Scientist: The target is a 4-fold beta flower domain-containing protein from Hymenobacter, possibly just one domain of it, and the binder is a nanobody.

Target sequence: MKTKVYRWNGQYFGFIYNDRLFDKNSKYLGWIDGGEVWQKNGHYLGEIVDECYILRRVNMAARAVRAVRATPAVPAVPAAPAARAARAARASTVDALDQY

Starting nanobody: QVQLQESGGGLVQAGGSLRLSCAASGTIFPDYYLGWYRQAPGKERELVAGISPRGNTNYADSVKSRFTISRDNAKNTVYLQMNSLKPEDTAVYYCAAANLRYDTGIYWGQGTQVTVSS

Here is the predicted structure of the unmutated complex.
Amino acid sequence: MKTKVYRWNGQYFGFIYNDRLFDKNSKYLGWIDGGEVWQKNGHYLGEIVDECYILRRVNMAARAVRAVRATPAVPAVPAAPAARAARAARASTVDALDQY
Amino acid sequence: QVQLQESGGGLVQAGGSLRLSCAASGTIFPDYYLGWYRQAPGKERELVAGISPRGNTNYADSVKSRFTISRDNAKNTVYLQMNSLKPEDTAVYYCAAANLRYDTGIYWGQGTQVTVSS
Repeated sequence: MKTKVYRWNGQYFGFIYNDRLFDKNSKYLGWIDGGEVWQKNGHYLGEIVDECYILRRVNMAARAVRAVRATPAVPAVPAAPAARAARAARASTVDALDQY
Repeated sequence: QVQLQESGGGLVQAGGSLRLSCAASGTIFPDYYLGWYRQAPGKERELVAGISPRGNTNYADSVKSRFTISRDNAKNTVYLQMNSLKPEDTAVYYCAAANLRYDTGIYWGQGTQVTVSS
């Protein structure tokens, strides 16, 4: 099952499939482990919030780099869902997807 | 390494305006979240405004509509335009930068004092 992921502003961004994060064109970006999201370069990305958003806390110490995981097979590009309403800003966090 | 240097602080009457600047060295801004924080005596440092790599902004409720954050990537500089200043805005203001792609923690400037007289 492909779980749709949105930017904090409500724009459709991409999806999670088999604990791997992809953009809307099925470009592999990283993996999920215990509610944390890690970039394909092994650096921490952020936390999953409300199942379909990814926020980075900017008031915390840096996380240790993790070993890079194998690149997954490219999944089929899913149909894009409708946009959602923008979310109110949360203190000391940023949309981790904003770098993409 | 990122080094941050704030400028533009000072003394201003209530209702007045100031523009803070923060120049960064040794970085390429496209991947950085940039922010302004402030700390009044006896209080914890708090977020005032932030701007993401794609230009999305967020503000503390206490400064919303009065303060505007912007960035100039060509000059490696972030700005905070502060309008309608109040005595409660008195604090040391710190520039902050965090790389979202390569998590190395948060870089802080040395701070600039803003004092708003009644």

Where is the site?

Colleague: It spans strands carrying the target's Gln39, Arg56 and Val94, loops carrying Asn41, His43 and Val58, and helical Asp98 and Gln99. Numbering is sequential along each chain, with no antibody scheme. Every structure and binding effect here is predicted, and none is measured.

Scientist: In the binder's CDR3, Asp103 rests against the target's Arg56 and Ala62 and hydrogen-bonds with His43 and Arg63. Would Asp103Glu make the complex more or less stable?

Colleague: Less stable, by prediction. The mutant has no reliable pose. The charge is unchanged, so the extra length may be what fits poorly.

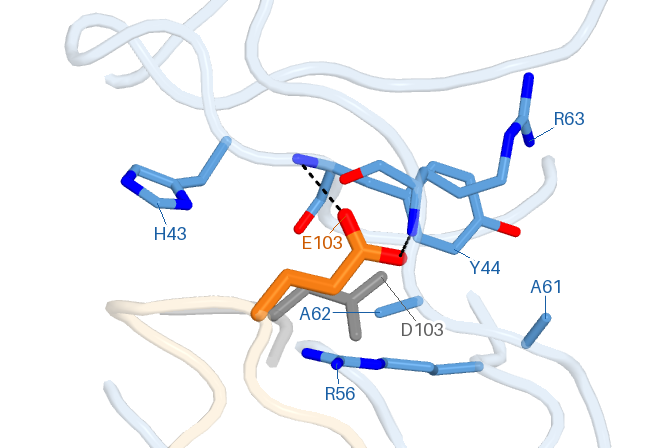
Asp103Glu near the target's His43, Arg56, Ala62 and Arg63, with the old side chain gray, the new one orange and target residues blue. Dashes in these pictures mark polar contacts in a single prediction; some don't hold up in repeat predictions, and the text doesn't count them.

Scientist: Ile106, also in CDR3, grazes the target's Val58. Does Ile106Val help or hurt?

Colleague: Neither, as modelled. Valine settles against Val58, so one hydrophobic side chain apparently stands in for another. The starting design remains the current lead.

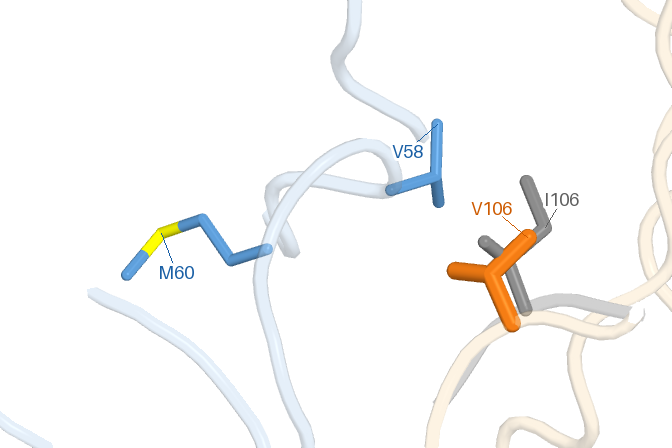
Ile106Val with the target's Val58 and Met60.

Scientist: CDR3's Tyr102 lies against the target's His43. Which way does binding move with Tyr102Ser?

Colleague: Predicted binding goes down, and no dependable pose emerges. Serine is probably too small to replace a ring against the histidine.

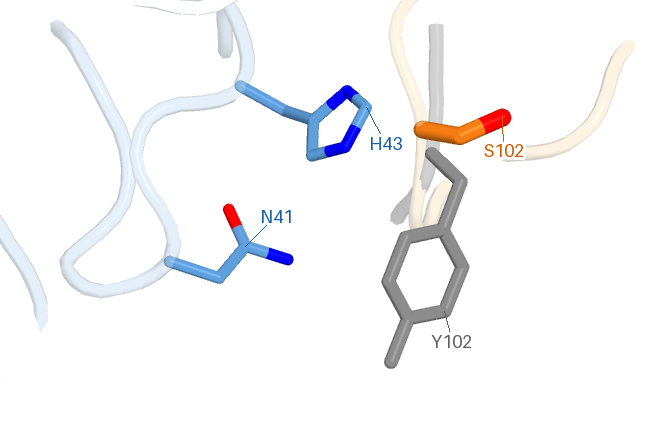
Tyr102Ser, laid onto the earlier pose, with the target's Asn41 and His43.

Scientist: CDR3's Leu100 contacts the target's Arg56, Val94 and Gln99, with backbone hydrogen bonds to Gln39, Arg56 and Gln99. Is the complex more or less stable with Leu100His?

Colleague: It is computed to be less stable, and the placement is uncertain. A flat, polar ring may not fit where the branched leucine does.

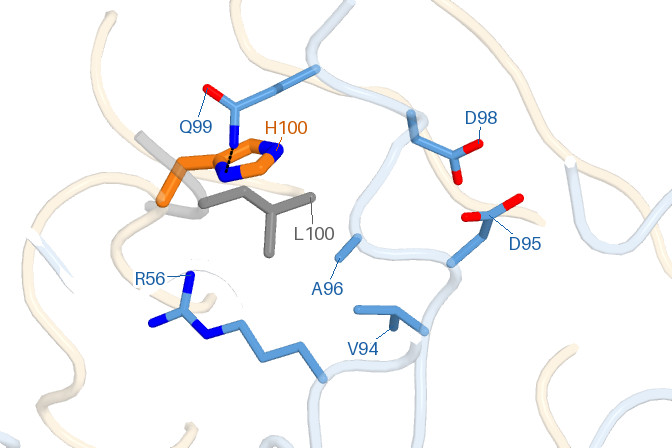
Leu100His among the target's Arg56, Val94, Asp98 and Gln99.

Scientist: Ala98 in CDR3 only brushes the target's Val58. Does Ala98Leu help or hurt?

Colleague: It helps greatly in the prediction, and this mutant becomes the current lead. Leucine reaches the target's Arg56, Val58 and Val94, though lightly. It may fill a hydrophobic gap that alanine leaves open.

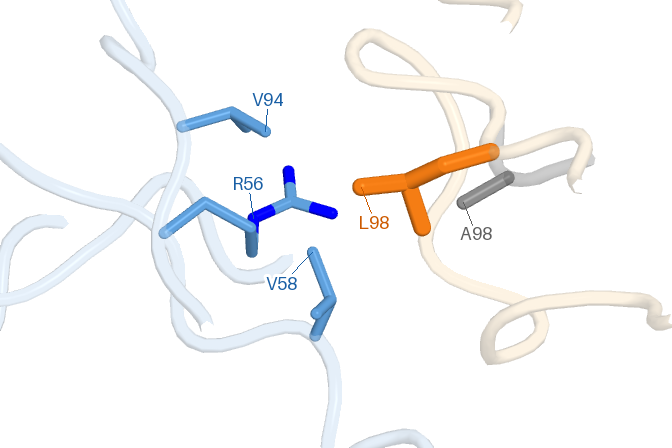
Ala98Leu with the target's Arg56, Val58 and Val94.

Scientist: The binder's Leu100 now leans on the target's Arg56, Asp98 and Gln99, with the same backbone bonds. In which direction does Leu100Tyr shift binding?

Colleague: Sharply downward, as modelled. Tyrosine contacts Val94, Asp98 and Gln99, but loses Arg56 and keeps only the backbone bond to Gln39. As with histidine, a ring seems to sit badly here, perhaps displacing the loop.

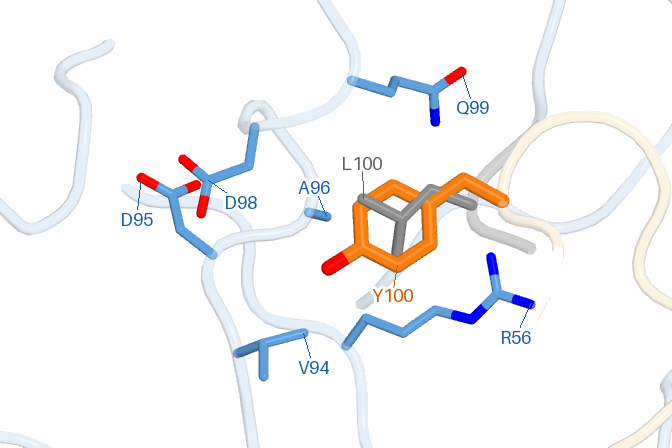
Leu100Tyr among the target's Arg56, Val94, Asp98 and Gln99.

Scientist: In the current lead, the binder's Ile106 sits against the target's Val58. Would Ile106Leu leave the complex more or less stable?

Colleague: More stable, by prediction, so it is carried forward. Leucine itself only skims Val58, but the binder's Tyr33 gains contact with that valine, framework Tyr37 hydrogen-bonds to its backbone, and Leu47 meets the target's Ser92. Meanwhile, the binder's Leu100 loses the target's Arg56, and its Arg54 loses packing against the target's Tyr100. The benefit may come from a small reseating of the nanobody.

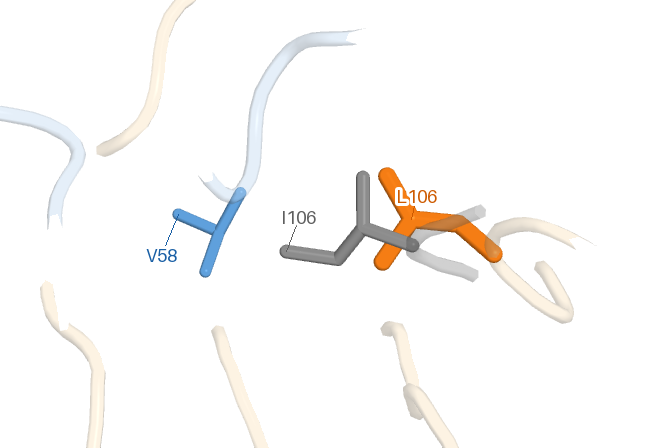
Ile106Leu beside the target's Val58.

Scientist: Tyr33 in CDR1 covers the target's Val58 and Val94. Does Tyr33Asp help or hurt?

Colleague: It is predicted to hurt badly, leaving no trustworthy pose. Aspartate removes the ring and puts a charge beside two valines, where shedding water is probably costly.

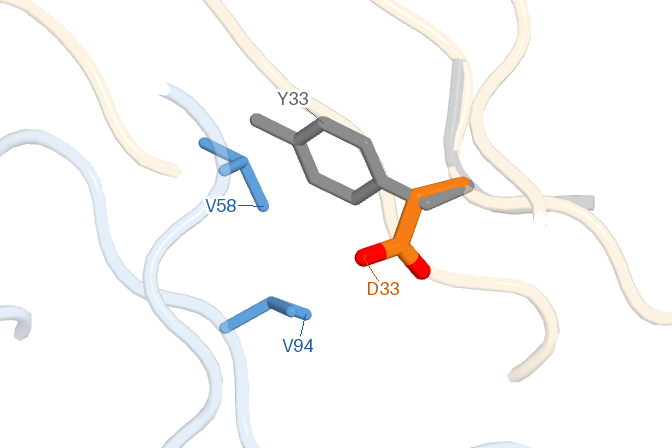
Tyr33Asp, laid onto the earlier pose, with the target's Val58 and Val94.

Scientist: With that tyrosine still on both valines, which way does Tyr33Phe move binding?

Colleague: Strongly upward in the prediction, giving a new current lead. Phenylalanine keeps both valine contacts. The binder's Asn58 gains the target's Ala89 and a hydrogen bond to the Arg90 backbone, and Leu98 settles against the target's Arg56, while Leu47 leaves Ser92. This greasy patch seems to prefer a ring without the polar hydroxyl.

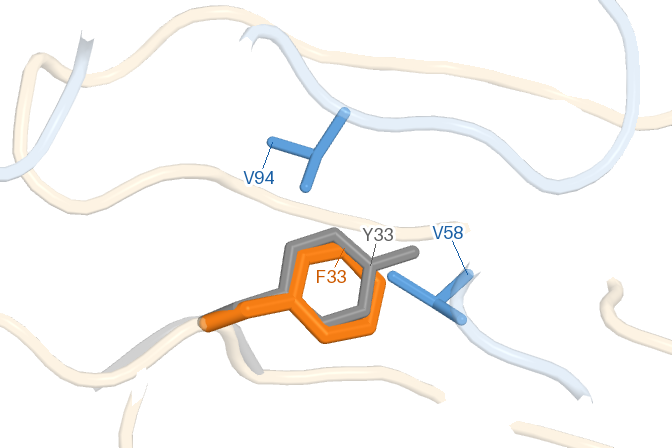
Tyr33Phe with the target's Val58 and Val94.

Scientist: Ser52 in CDR2 touches and hydrogen-bonds to the target's Asp98. Is the complex more or less stable with Ser52Tyr?

Colleague: Far less stable, as computed, with no convincing pose. Tyrosine also has a hydroxyl, but its bulk probably crowds the aspartate and carries that group out of position.

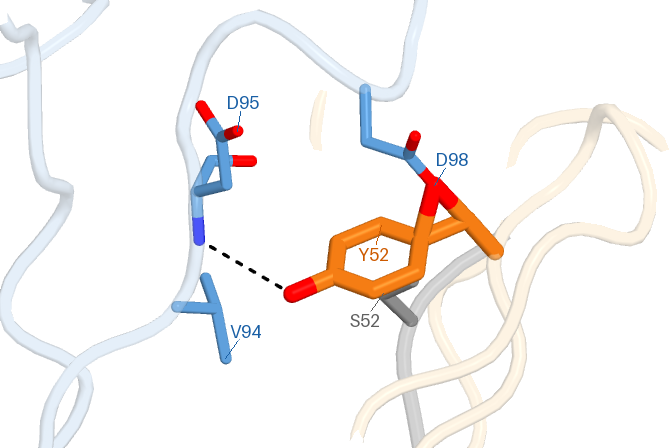
Ser52Tyr near the target's Val94, Asp95 and Asp98.

Scientist: CDR3's Arg101 hydrogen-bonds through its backbone to the target's Gln39 and Asn41. Does Arg101Gln help or hurt?

Colleague: It hurts predicted binding. Both bonds survive, although the binder's Leu98 loses the target's Arg56. The contacts at position 101 don't explain the drop.

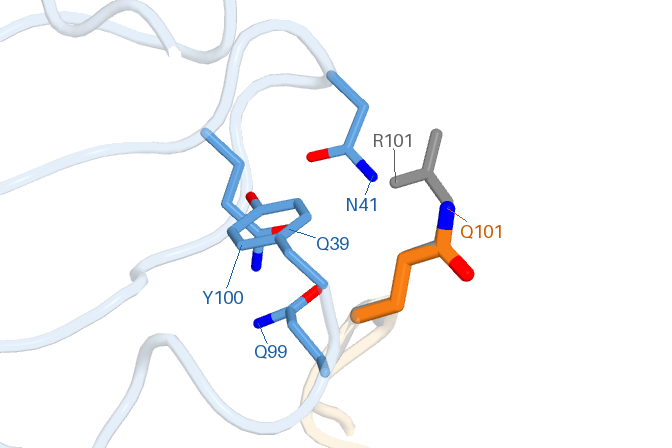
Arg101Gln with the target's Gln39, Asn41, Gln99 and Tyr100.

Scientist: And which way does binding go with Arg101Leu, at that same backbone-bonded position?

Colleague: Down, as modelled, again with both bonds intact. Polar and hydrophobic replacements both fall short, so arginine's charge or length may matter, though no contact shows how.

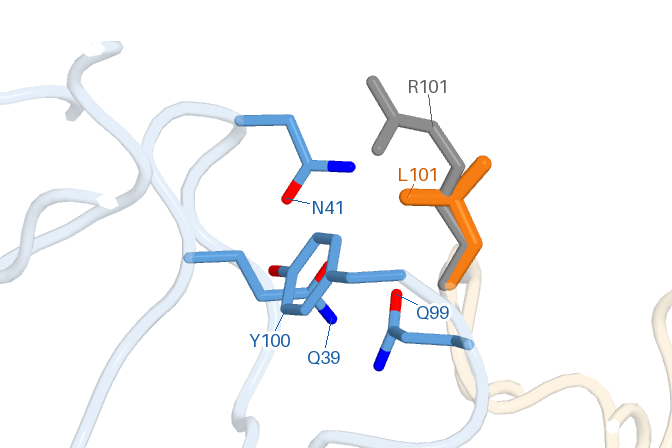
Arg101Leu with the target's Gln39, Asn41, Gln99 and Tyr100.

Scientist: The binder's Leu98 now nestles against the target's Arg56 and Val58. Would Leu98Phe make the complex more or less stable?

Colleague: Much less stable, by prediction. Phenylalanine keeps Val58 but gives up Arg56, which the binder's Leu100 picks up. The binder's Phe33 and Tyr37 both lose the target's Val58, and its Asn58 loses Ala89. Alanine seems too small for this space, and phenylalanine large enough to dislodge its neighbours.

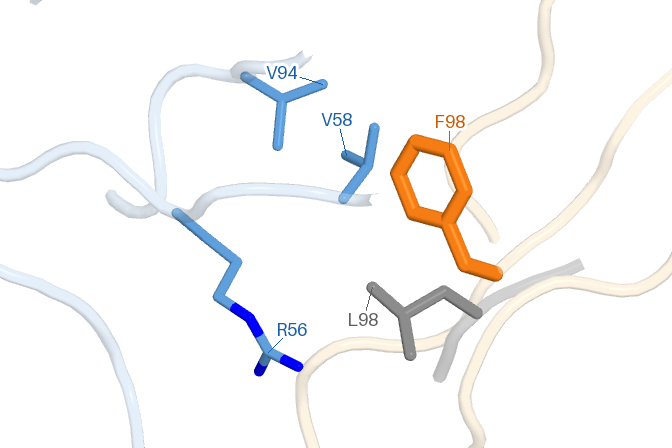
Leu98Phe with the target's Arg56, Val58 and Val94.

Scientist: The binder's Tyr102 still rests on the target's His43. Does Tyr102His help or hurt?

Colleague: Neither, in the prediction, so tyrosine stays. Histidine keeps the His43 contact and adds a hydrogen bond to the target's Asn41, while the binder's Leu98 loses Arg56. Either ring appears to serve.

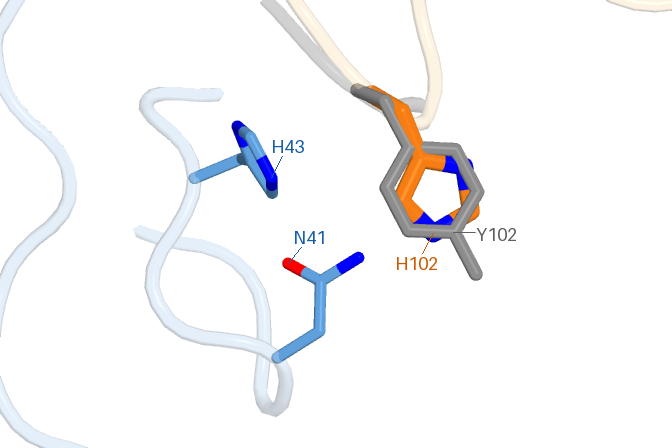
Tyr102His with the target's Asn41 and His43.

Scientist: In which direction does binding move if Tyr102Gly removes that side chain from His43 altogether?

Colleague: Modelled binding falls steeply. Glycine makes a backbone hydrogen bond to the target's Arg56, but the His43 contact goes, as does Leu98's contact with Arg56. Together with serine and histidine, this suggests the ring matters. Glycine may also loosen the loop.

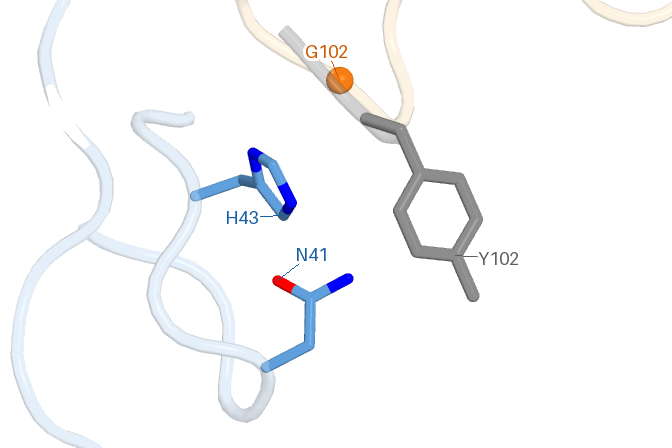
Tyr102Gly with the target's Asn41 and His43.

Scientist: The binder's Asp103 now forms a salt bridge with the target's Arg56, alongside its contacts with His43, Ala62 and Arg63. Is the complex more or less stable with Asp103Tyr?

Colleague: It is predicted to be far less stable. Tyrosine keeps the His43 bond, spreads over Arg56 and Ala61 through Arg63, and hydrogen-bonds to the Met60 and Ala61 backbones. The binder's Leu100 also regains a backbone bond to Arg56. But the salt bridge disappears, along with the binder's Tyr37 bond to Val58, Asn58 bond to Arg90 and Leu98 contact with Arg56. Since glutamate also falls short, the site probably needs a side chain that is both short and acidic.

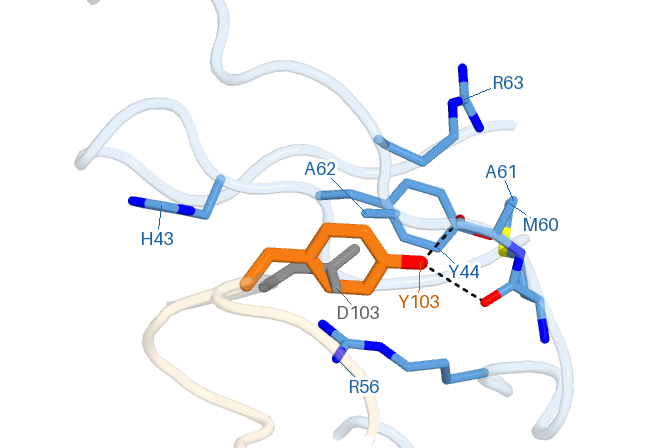
Asp103Tyr with the target's His43, Arg56 and Met60 through Arg63.

Scientist: Which design comes out best overall?

Colleague: The one carrying Tyr33Phe, Ala98Leu and Ile106Leu. Its predicted binding is far better than the starting design's, and its interface is modelled with confidence.

Final nanobody: QVQLQESGGGLVQAGGSLRLSCAASGTIFPDYFLGWYRQAPGKERELVAGISPRGNTNYADSVKSRFTISRDNAKNTVYLQMNSLKPEDTAVYYCAALNLRYDTGLYWGQGTQVTVSS

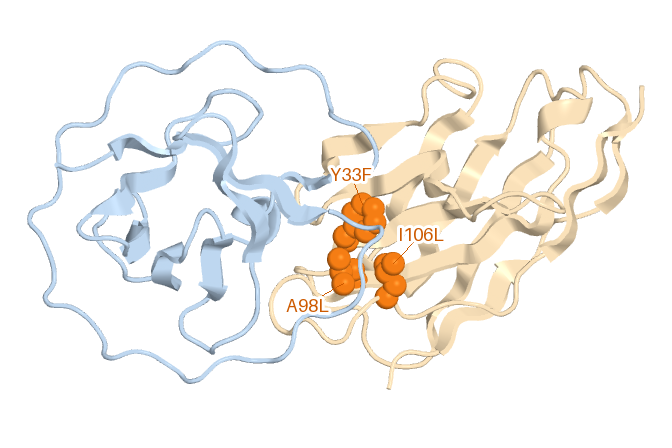
The final complex, with the target pale blue, the binder pale orange and side chains that differ from the start as orange spheres.

Scientist: So what does this target want from a binder?

Colleague: The predictions favor well-fitted hydrophobic side chains around the target's Val58 and Val94: phenylalanine at binder position 33 and leucine at 98 and 106.

Along CDR3, they favor leucine at 100 and arginine at 101, whose backbones bond to the target's Gln39, Asn41 and Gln99. Position 102 does best with tyrosine or histidine against His43, and 103 with aspartate pairing with Arg56. In CDR2, they favor keeping the small Ser52, which joins Asn56 in hydrogen-bonding to the target's Asp98.

They disfavor an acid at binder position 33, bulk at 52, rings at 98 or 100, replacing arginine at 101, tiny residues at 102, and longer side chains at 103, even ones that touch more of the target.